# Reading a minibinder's interface with a mycobacterial phosphatase

The starting design is a 73-residue minibinder that lays two helices against low molecular weight protein-tyrosine phosphatase A from Mycobacterium bovis. All structures and binding outcomes here are computed predictions, not measurements.

Target sequence: MSDPLHVTFVCTGNICRSPMAEKMFAQQLRHRGLGDAVRVTSAGTGNWHVGSCADERAAGVLRAHGYPTDHRAAQVGTEHLAADLLVALDRNHARLLRQLGVEAARVRMLRSFDPRSGTHALDVEDPYYGDHSDFEEVFAVIESALPGLHDWVDERLARNGPS

Starting binder sequence: NSRKILKELEREKAELRAIQDALAVLYNAQMNSPNGDEEEIQRLFMMILFMEHLMYPVDQKMKAERSRLERQQ

Folding the sequences together gives this model.
Amino acid sequence: MSDPLHVTFVCTGNICRSPMAEKMFAQQLRHRGLGDAVRVTSAGTGNWHVGSCADERAAGVLRAHGYPTDHRAAQVGTEHLAADLLVALDRNHARLLRQLGVEAARVRMLRSFDPRSGTHALDVEDPYYGDHSDFEEVFAVIESALPGLHDWVDERLARNGPS
Amino acid sequence: NSRKILKELEREKAELRAIQDALAVLYNAQMNSPNGDEEEIQRLFMMILFMEHLMYPVDQKMKAERSRLERQQ
Repeated sequence: MSDPLHVTFVCTGNICRSPMAEKMFAQQLRHRGLGDAVRVTSAGTGNWHVGSCADERAAGVLRAHGYPTDHRAAQVGTEHLAADLLVALDRNHARLLRQLGVEAARVRMLRSFDPRSGTHALDVEDPYYGDHSDFEEVFAVIESALPGLHDWVDERLARNGPS
Repeated sequence: NSRKILKELEREKAELRAIQDALAVLYNAQMNSPNGDEEEIQRLFMMILFMEHLMYPVDQKMKAERSRLERQQ
């Protein structure tokens, strides 16, 4: 049995944006029967929140849309840097991953998977100092980008599949 | 006065970024060396990540000042 494809989401604190993306994508993959084929993780560039649950506002939005909320914040480490795809939530996250030696082909900004996005302004805003509507906006932006990420996964699995 | 405060914050951010960039140069030199020192690599990795910790509060203050400028204009 081959190792699963590893996709990881990276933001700053790993309590708002990247846990939402992780939980949403992982659940969608499970519903597609791909839960064993694709491993989904997330991590933060900072260490303030390591060990903490997701921000309750992010968890609230996930729960309201039927997604799981269990999460423990982690800082980016060797495991995450080795992922098949690192999905950065904003340009600062992408820049840092490249500075740490990750190949360009393995780093993508989340919104680059949404074909309706332009070539600029692909950041997902940090909702931490915002209100409920900022967290709903983050959810909507992630939801809009995930179909393109599913296509990326499907293409990679087809290349590595038993056909 | 928000413009002056924002300008000072942007300068502080640029200084922290320059330090992080210098650390990244050293880190990648070690990573690409056949004789790279594993302990030094780990230290540089942690220092690069620590620069994110230092820049975070500066980013939050910049966001606040930009919001004040938008309300003024």

On the binder's first helix, R17, Q20, D21 and N28 form hydrogen bonds along a target helix bearing N92, R95 and Q99, while Y27 rests against target L100. On the second helix, F45, I48 and L49 cover a hydrophobic patch of target L81, L96 and L100. Farther along, E52 forms a salt bridge with target R95, and the binder's H53 and Y56 reach target W48 in a loop.

Residues belong to the binder unless marked as the target's. Each trial starts from the best design so far and is judged against it. Only improvements are carried forward.

## The target's loops and the end of its helix

Trial 1. Is the Y56S variant expected to bind more tightly than the starting design?

Prediction: No, about as tightly. Serine gives up the ring's contacts with target T12 and W48. Elsewhere, N28 loses its hydrogen bond, while F45 and M46 gain packing that may compensate.

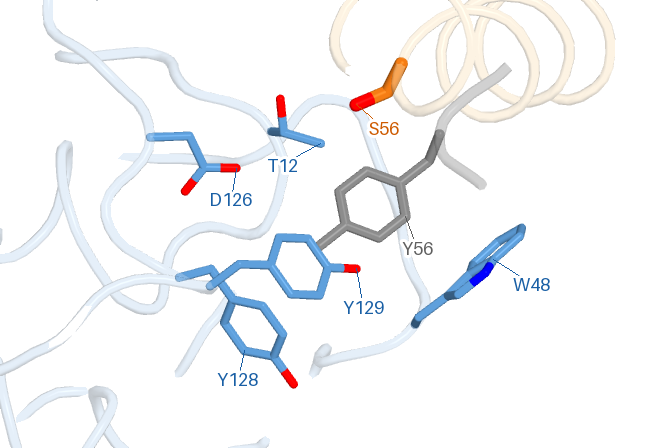
Y56S near target T12, W48 and D126, with the old side chain gray, the new one orange and target residues blue. Throughout, dashed lines are the polar contacts of just the one model drawn; the description keeps to bonds found in a majority of the models.

Trial 2. Is Y27W a predicted upgrade for binding?

Prediction: No, it is a large downgrade. Tyrosine lies against target L100, and with tryptophan the binder cannot be placed with confidence. The larger ring may not fit, but there are no reliable new contacts to confirm that.

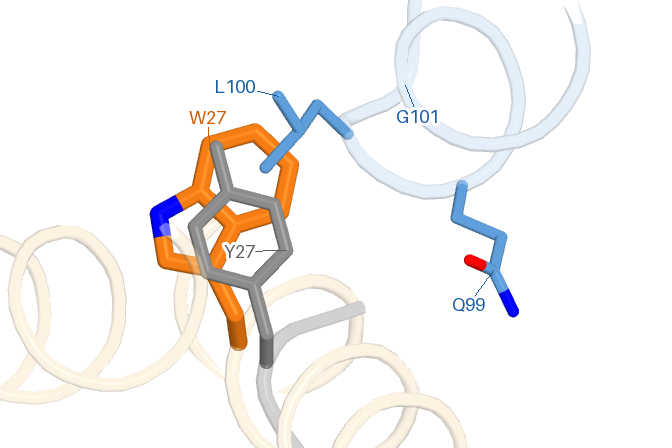
Y27W beside target Q99, L100 and G101.

Trial 3. Does modelled binding rise after H53Q?

Prediction: Yes, it rises sharply. Histidine simply leans on target W48. Glutamine keeps that contact, adds target G46, and hydrogen-bonds to target Q75 and to both the backbone and side chain of target N47. Its flexible amide can donate and accept hydrogen bonds at once, which probably suits this polar loop. H53Q is carried forward.

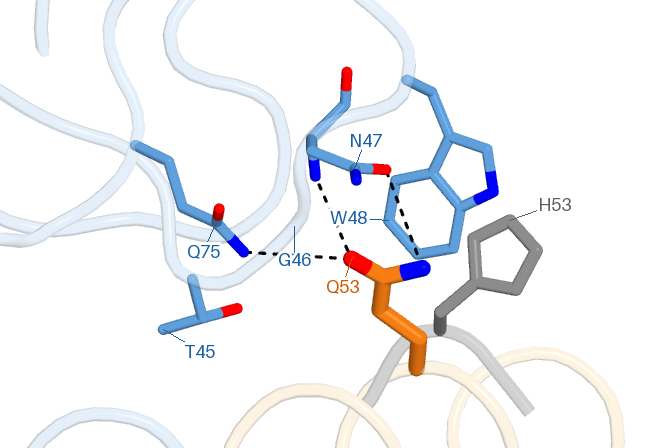
H53Q among target G46, N47, W48 and Q75.

Trial 4. If N28Q/Y56F is made, does predicted binding suffer?

Prediction: No, it holds steady. Q28 preserves the hydrogen bond to the backbone of target Q99. F56 still meets target T12 and W48 but lacks the hydroxyl that Y56 now offers target D126, so that bond seems dispensable here.

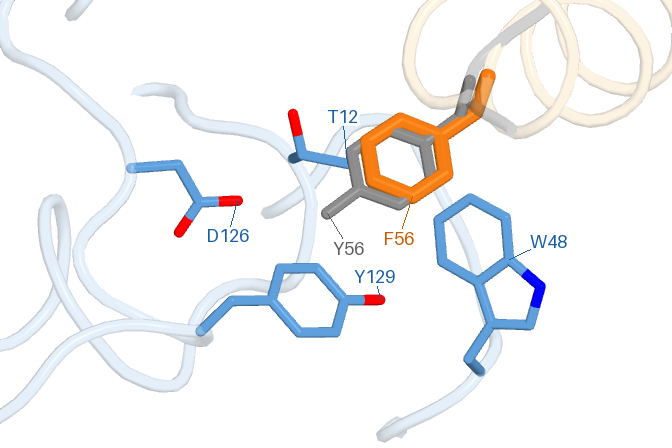
Y56F with target T12, W48, D126 and Y129.

## Around the target's R95

Trial 5. Quick check on K13W/M46Q: a computed gain, loss or wash?

Prediction: A slight gain. Neither old residue has a steady target contact. W13 now grazes target N92 and R95, and Q46 brushes target Q75. Elsewhere, Q20 gains a hydrogen bond to target Q99, while Q53 loses its bond to target Q75. Neither replacement can be credited alone, and both are carried forward.

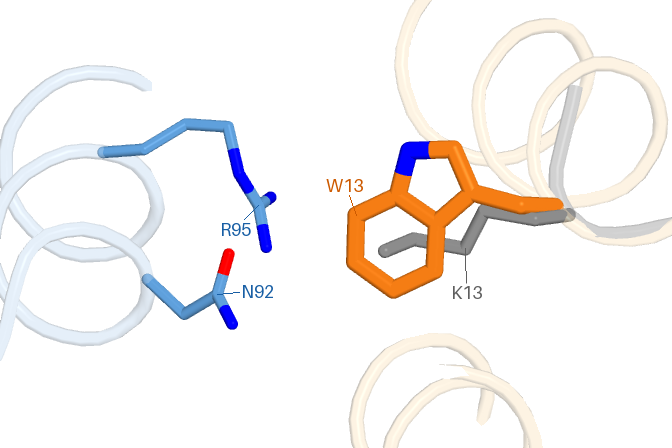
K13W beside target N92 and R95.

Trial 6. Is the E52Q variant expected to bind more tightly than the best design so far?

Prediction: No, less tightly. Glutamine stays against target L96 but trades the salt bridge with target R95 for a hydrogen bond to the backbone of target N92. Losing the charge is the likely cost, even though D21 now pairs with that arginine.

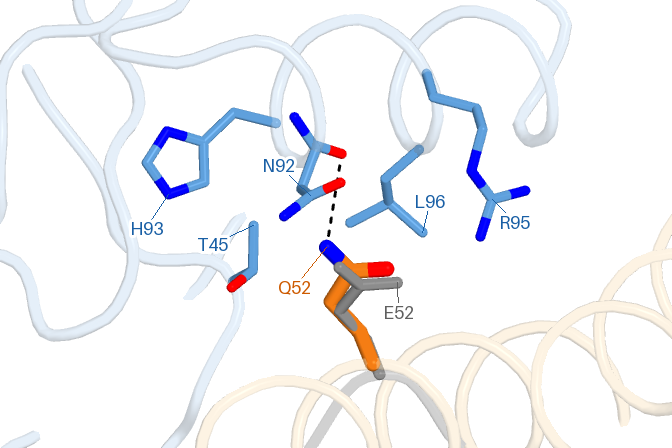
E52Q with target N92, R95 and L96.

Trial 7. Is W13Y a predicted upgrade?

Prediction: No, it is a sideways move. Tyrosine skims target N92 and R95 just as tryptophan does. With such light contact, the choice between these rings appears to matter little.

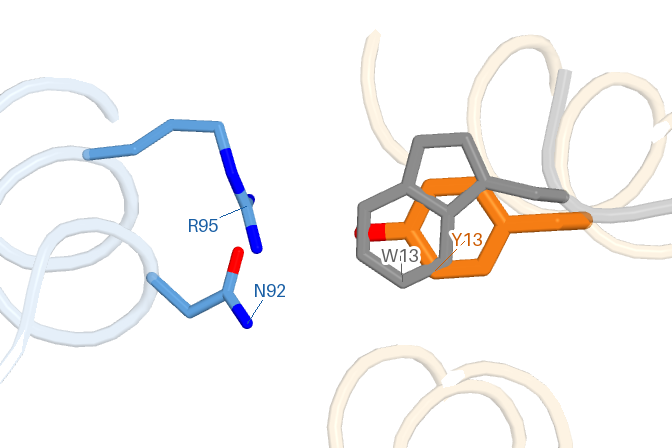
W13Y near target N92 and R95.

## The leucine patch and its surroundings

Trial 8. Does modelled binding rise after Q20L/L49I?

Prediction: No, it falls. Leucine cannot make Q20's hydrogen bonds to target R95 and Q99. Isoleucine, branched nearer the backbone, only brushes target Q75 and L96, where L49 sits snugly. Either loss, or both, could be responsible.

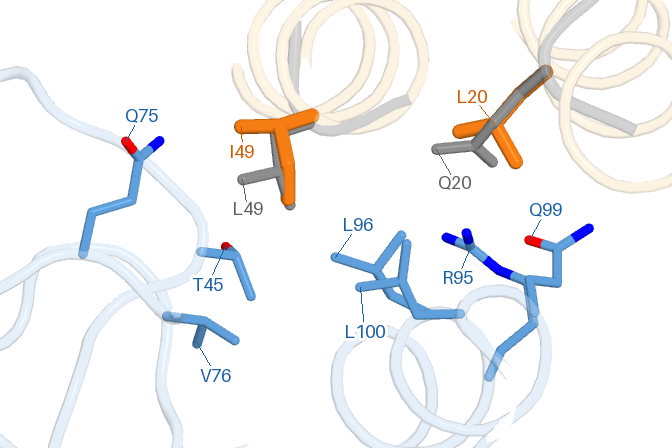
Q20L/L49I with target Q75, R95, L96 and Q99.

Trial 9. If I48S is made, does predicted binding suffer?

Prediction: Yes, severely. Isoleucine presses against target L100, whereas small, polar serine hardly reaches target L96 or L100. Neighboring L49 also loses contact with target L96, and Q20 with target Q99. Hydrophobic bulk here probably both covers the patch and steadies the contacts around it.

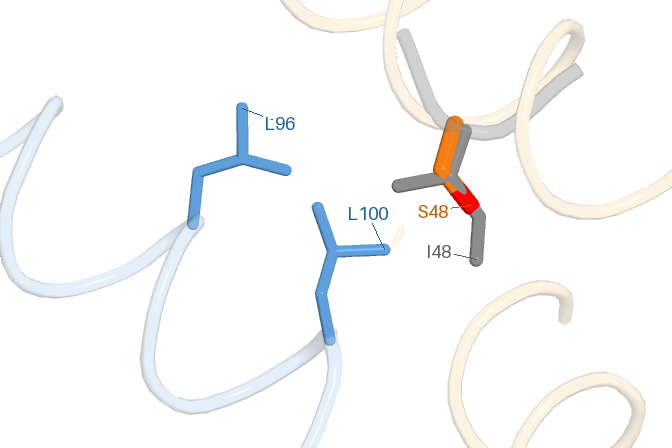
I48S facing target L96 and L100.

Trial 10. Quick check on R11A/E52Q: a computed gain, loss or wash?

Prediction: A loss. Position 11 has no steady target contact before or after. Q52 keeps touching target L96 but forfeits the salt bridge to target R95, and Q20 loses its hydrogen bonds. Since E52Q alone also sets this design back, it is the likelier cause.

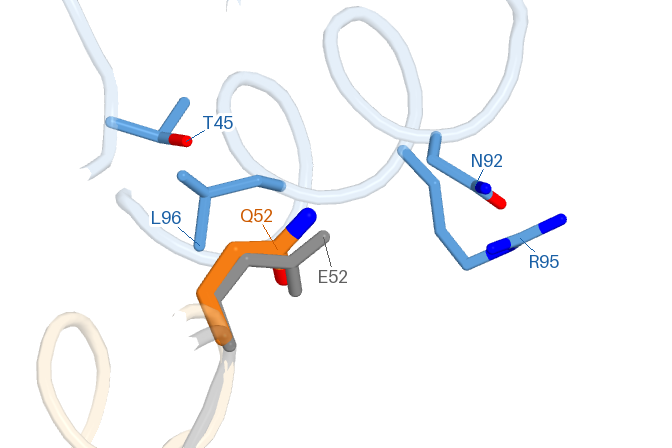
E52Q near target T45, N92, R95 and L96.

Trial 11. Is the Y56I/K63N variant expected to bind more tightly?

Prediction: No, less tightly. Isoleucine retains contact with target T12 and W48 but drops the hydrogen bond to target D126. Asparagine removes K63's salt bridge with target E125, and L49's packing loosens too. The earlier tolerance at position 56 casts suspicion on K63N, but this trial cannot separate the replacements.

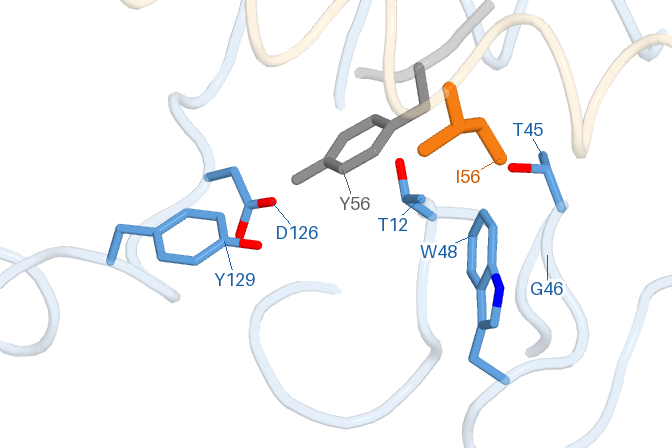
Y56I among target T12, W48 and D126.

Trial 12. Is F45W a predicted upgrade?

Prediction: No, it is a downgrade. Phenylalanine nestles among target V76, L81 and L100. Tryptophan keeps the leucines but meets target G77 in place of the valine. The bigger ring may fit less well, though the contacts show no clear defect.

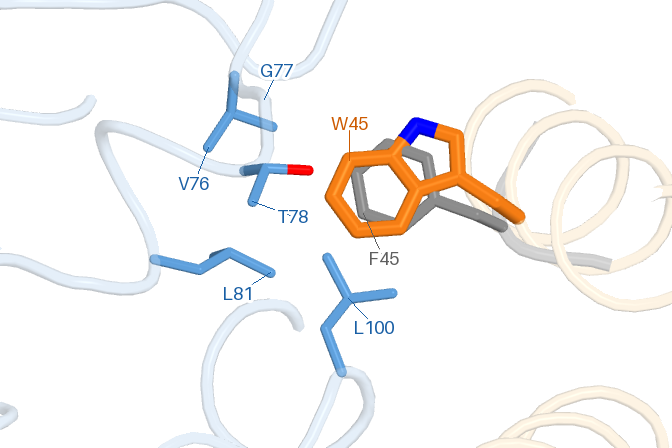
F45W with target V76, G77, L81 and L100.

Trial 13. Does modelled binding rise after F45V?

Prediction: No, it falls. Valine loses target V76 and L81 and only just reaches target L100. With both a larger and a smaller side chain faring worse, phenylalanine seems well sized for this spot.

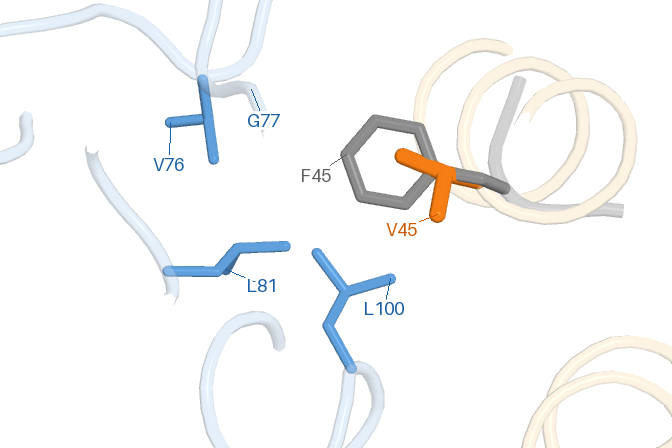
F45V facing target V76, L81 and L100.

## Charged and polar positions along both helices

Trial 14. If R17L is made, does predicted binding suffer?

Prediction: No, it improves. R17 lies against target R95, bringing positive charges close together. Leucine keeps the contact without the charge, so relief of repulsion is a plausible explanation. W13 also settles against target N92. R17L is carried forward.

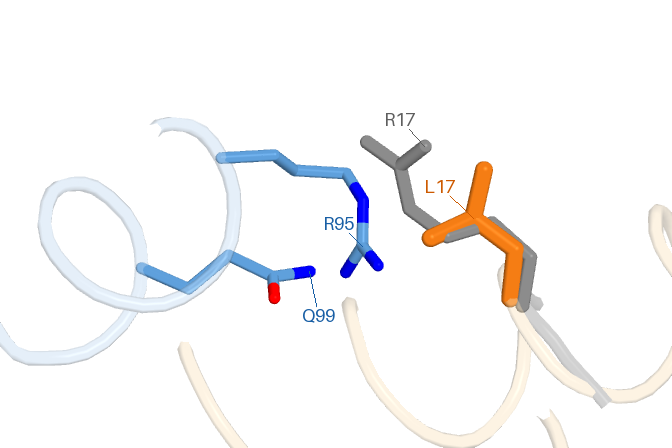
R17L beside target R95 and Q99.

Trial 15. Quick check on D21E/E70A: a computed gain, loss or wash?

Prediction: A wash. The longer glutamate exchanges D21's hydrogen bond to target Q99 for a glancing contact, and position 70 has no steady partner either way. That hydrogen bond appears to carry little weight.

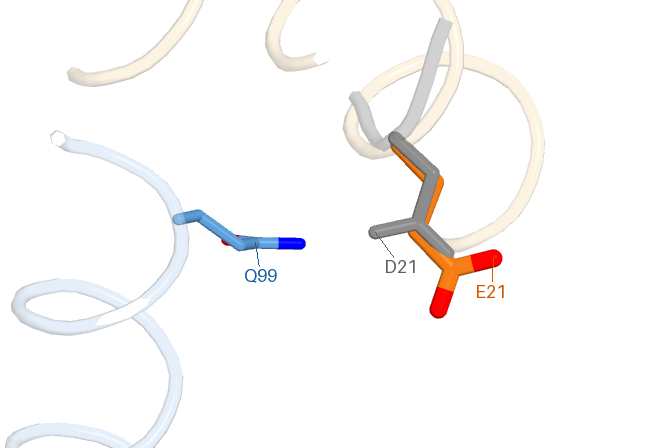
D21E next to target Q99.

Trial 16. On the present design, is the E52Q variant expected to bind more tightly?

Prediction: No, about as tightly. The salt bridge goes, but this time Q52 hydrogen-bonds to target R95 as well as the backbone of target N92, while still touching target L96. That bond to the arginine may compensate, or the negative charge may matter less once R17 is gone. The same replacement can fare differently as its neighbors change.

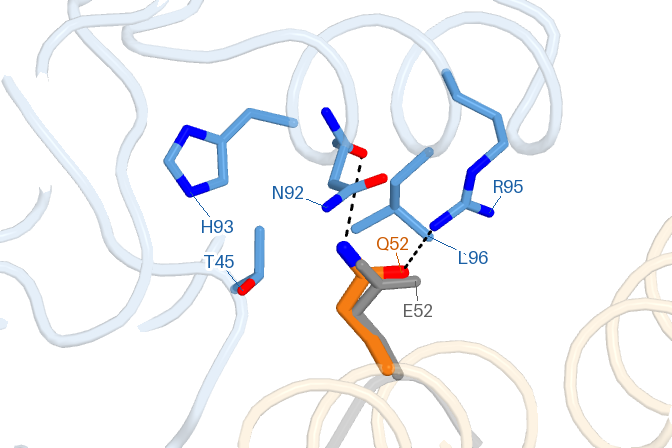
E52Q among target N92, H93, R95 and L96.

Trial 17. Is Q53K a predicted upgrade?

Prediction: No, it is a downgrade. Lysine keeps contact with target W48 and a hydrogen bond to target N47, but loses that residue's backbone and target G46. Its amine can only donate hydrogen bonds, which probably serves this loop less well than glutamine's amide.

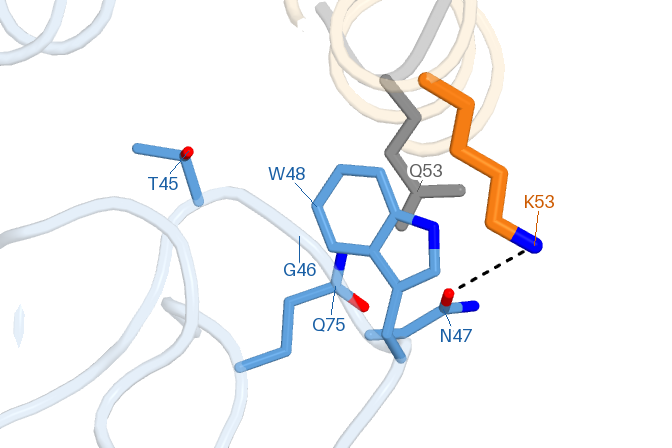
Q53K with target G46, N47 and W48.

Trial 18. Does modelled binding rise after E65V?

Prediction: No, it stays flat. Neither side chain steadily engages the target from this spot on the second helix. K63's salt bridge to target E125 disappears without evident cost, which cautions against blaming trial 11 on that bridge alone.

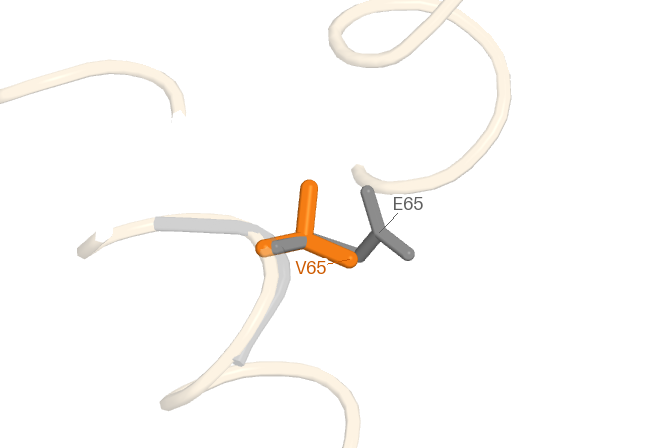
E65V, with no target residue close enough to draw.

Trial 19. If D21N/D59T is made, does predicted binding suffer?

Prediction: No, it holds steady. Asparagine preserves the hydrogen bond to target Q99, suggesting that position 21 needs no charge. Threonine reduces D59's hydrogen bond with target N92 to a faint touch, with no net penalty for the pair.

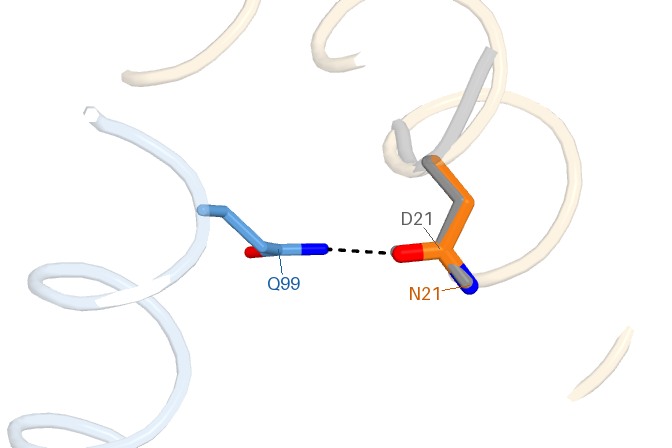
D21N beside target Q99.

## The whole interface

The best design overall comes from trial 14 and carries K13W/R17L/M46Q/H53Q. Its predicted binding is far better than the starting design's, and its interface is modelled with confidence.

Final binder sequence: NSRKILKELEREWAELLAIQDALAVLYNAQMNSPNGDEEEIQRLFQMILFMEQLMYPVDQKMKAERSRLERQQ

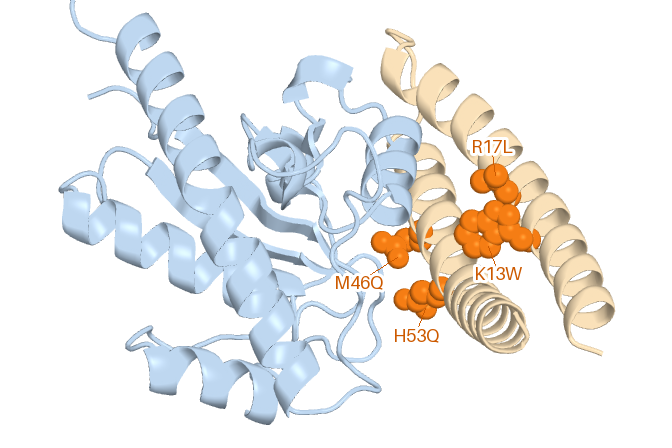
The final complex, with the target pale blue, the binder pale orange and side chains that differ from the start as orange spheres.

The predictions favor well-fitted hydrophobic cover over the target's leucine patch: phenylalanine at binder position 45, isoleucine at 48 and tyrosine at 27. They disfavor shrinking 45, making 48 small and polar, or putting tryptophan at 27 or 45. Q20 and L49 are also worth keeping, although they are tested only together.

At the loop holding target N47 and W48, the predictions favor glutamine at 53 over histidine or lysine. Beside target R95, they favor uncharged leucine at 17 over another arginine, with glutamate at 52 the safer choice, particularly while R17 is present.

Positions 13, 21 and 65 tolerate the alternatives tried, and 56 accepts serine or phenylalanine, though Y56I/K63N is best avoided. Overall, the predictions favor a binder that fills the leucine patch closely, offers the polar loop an amide and keeps positive charge away from target R95.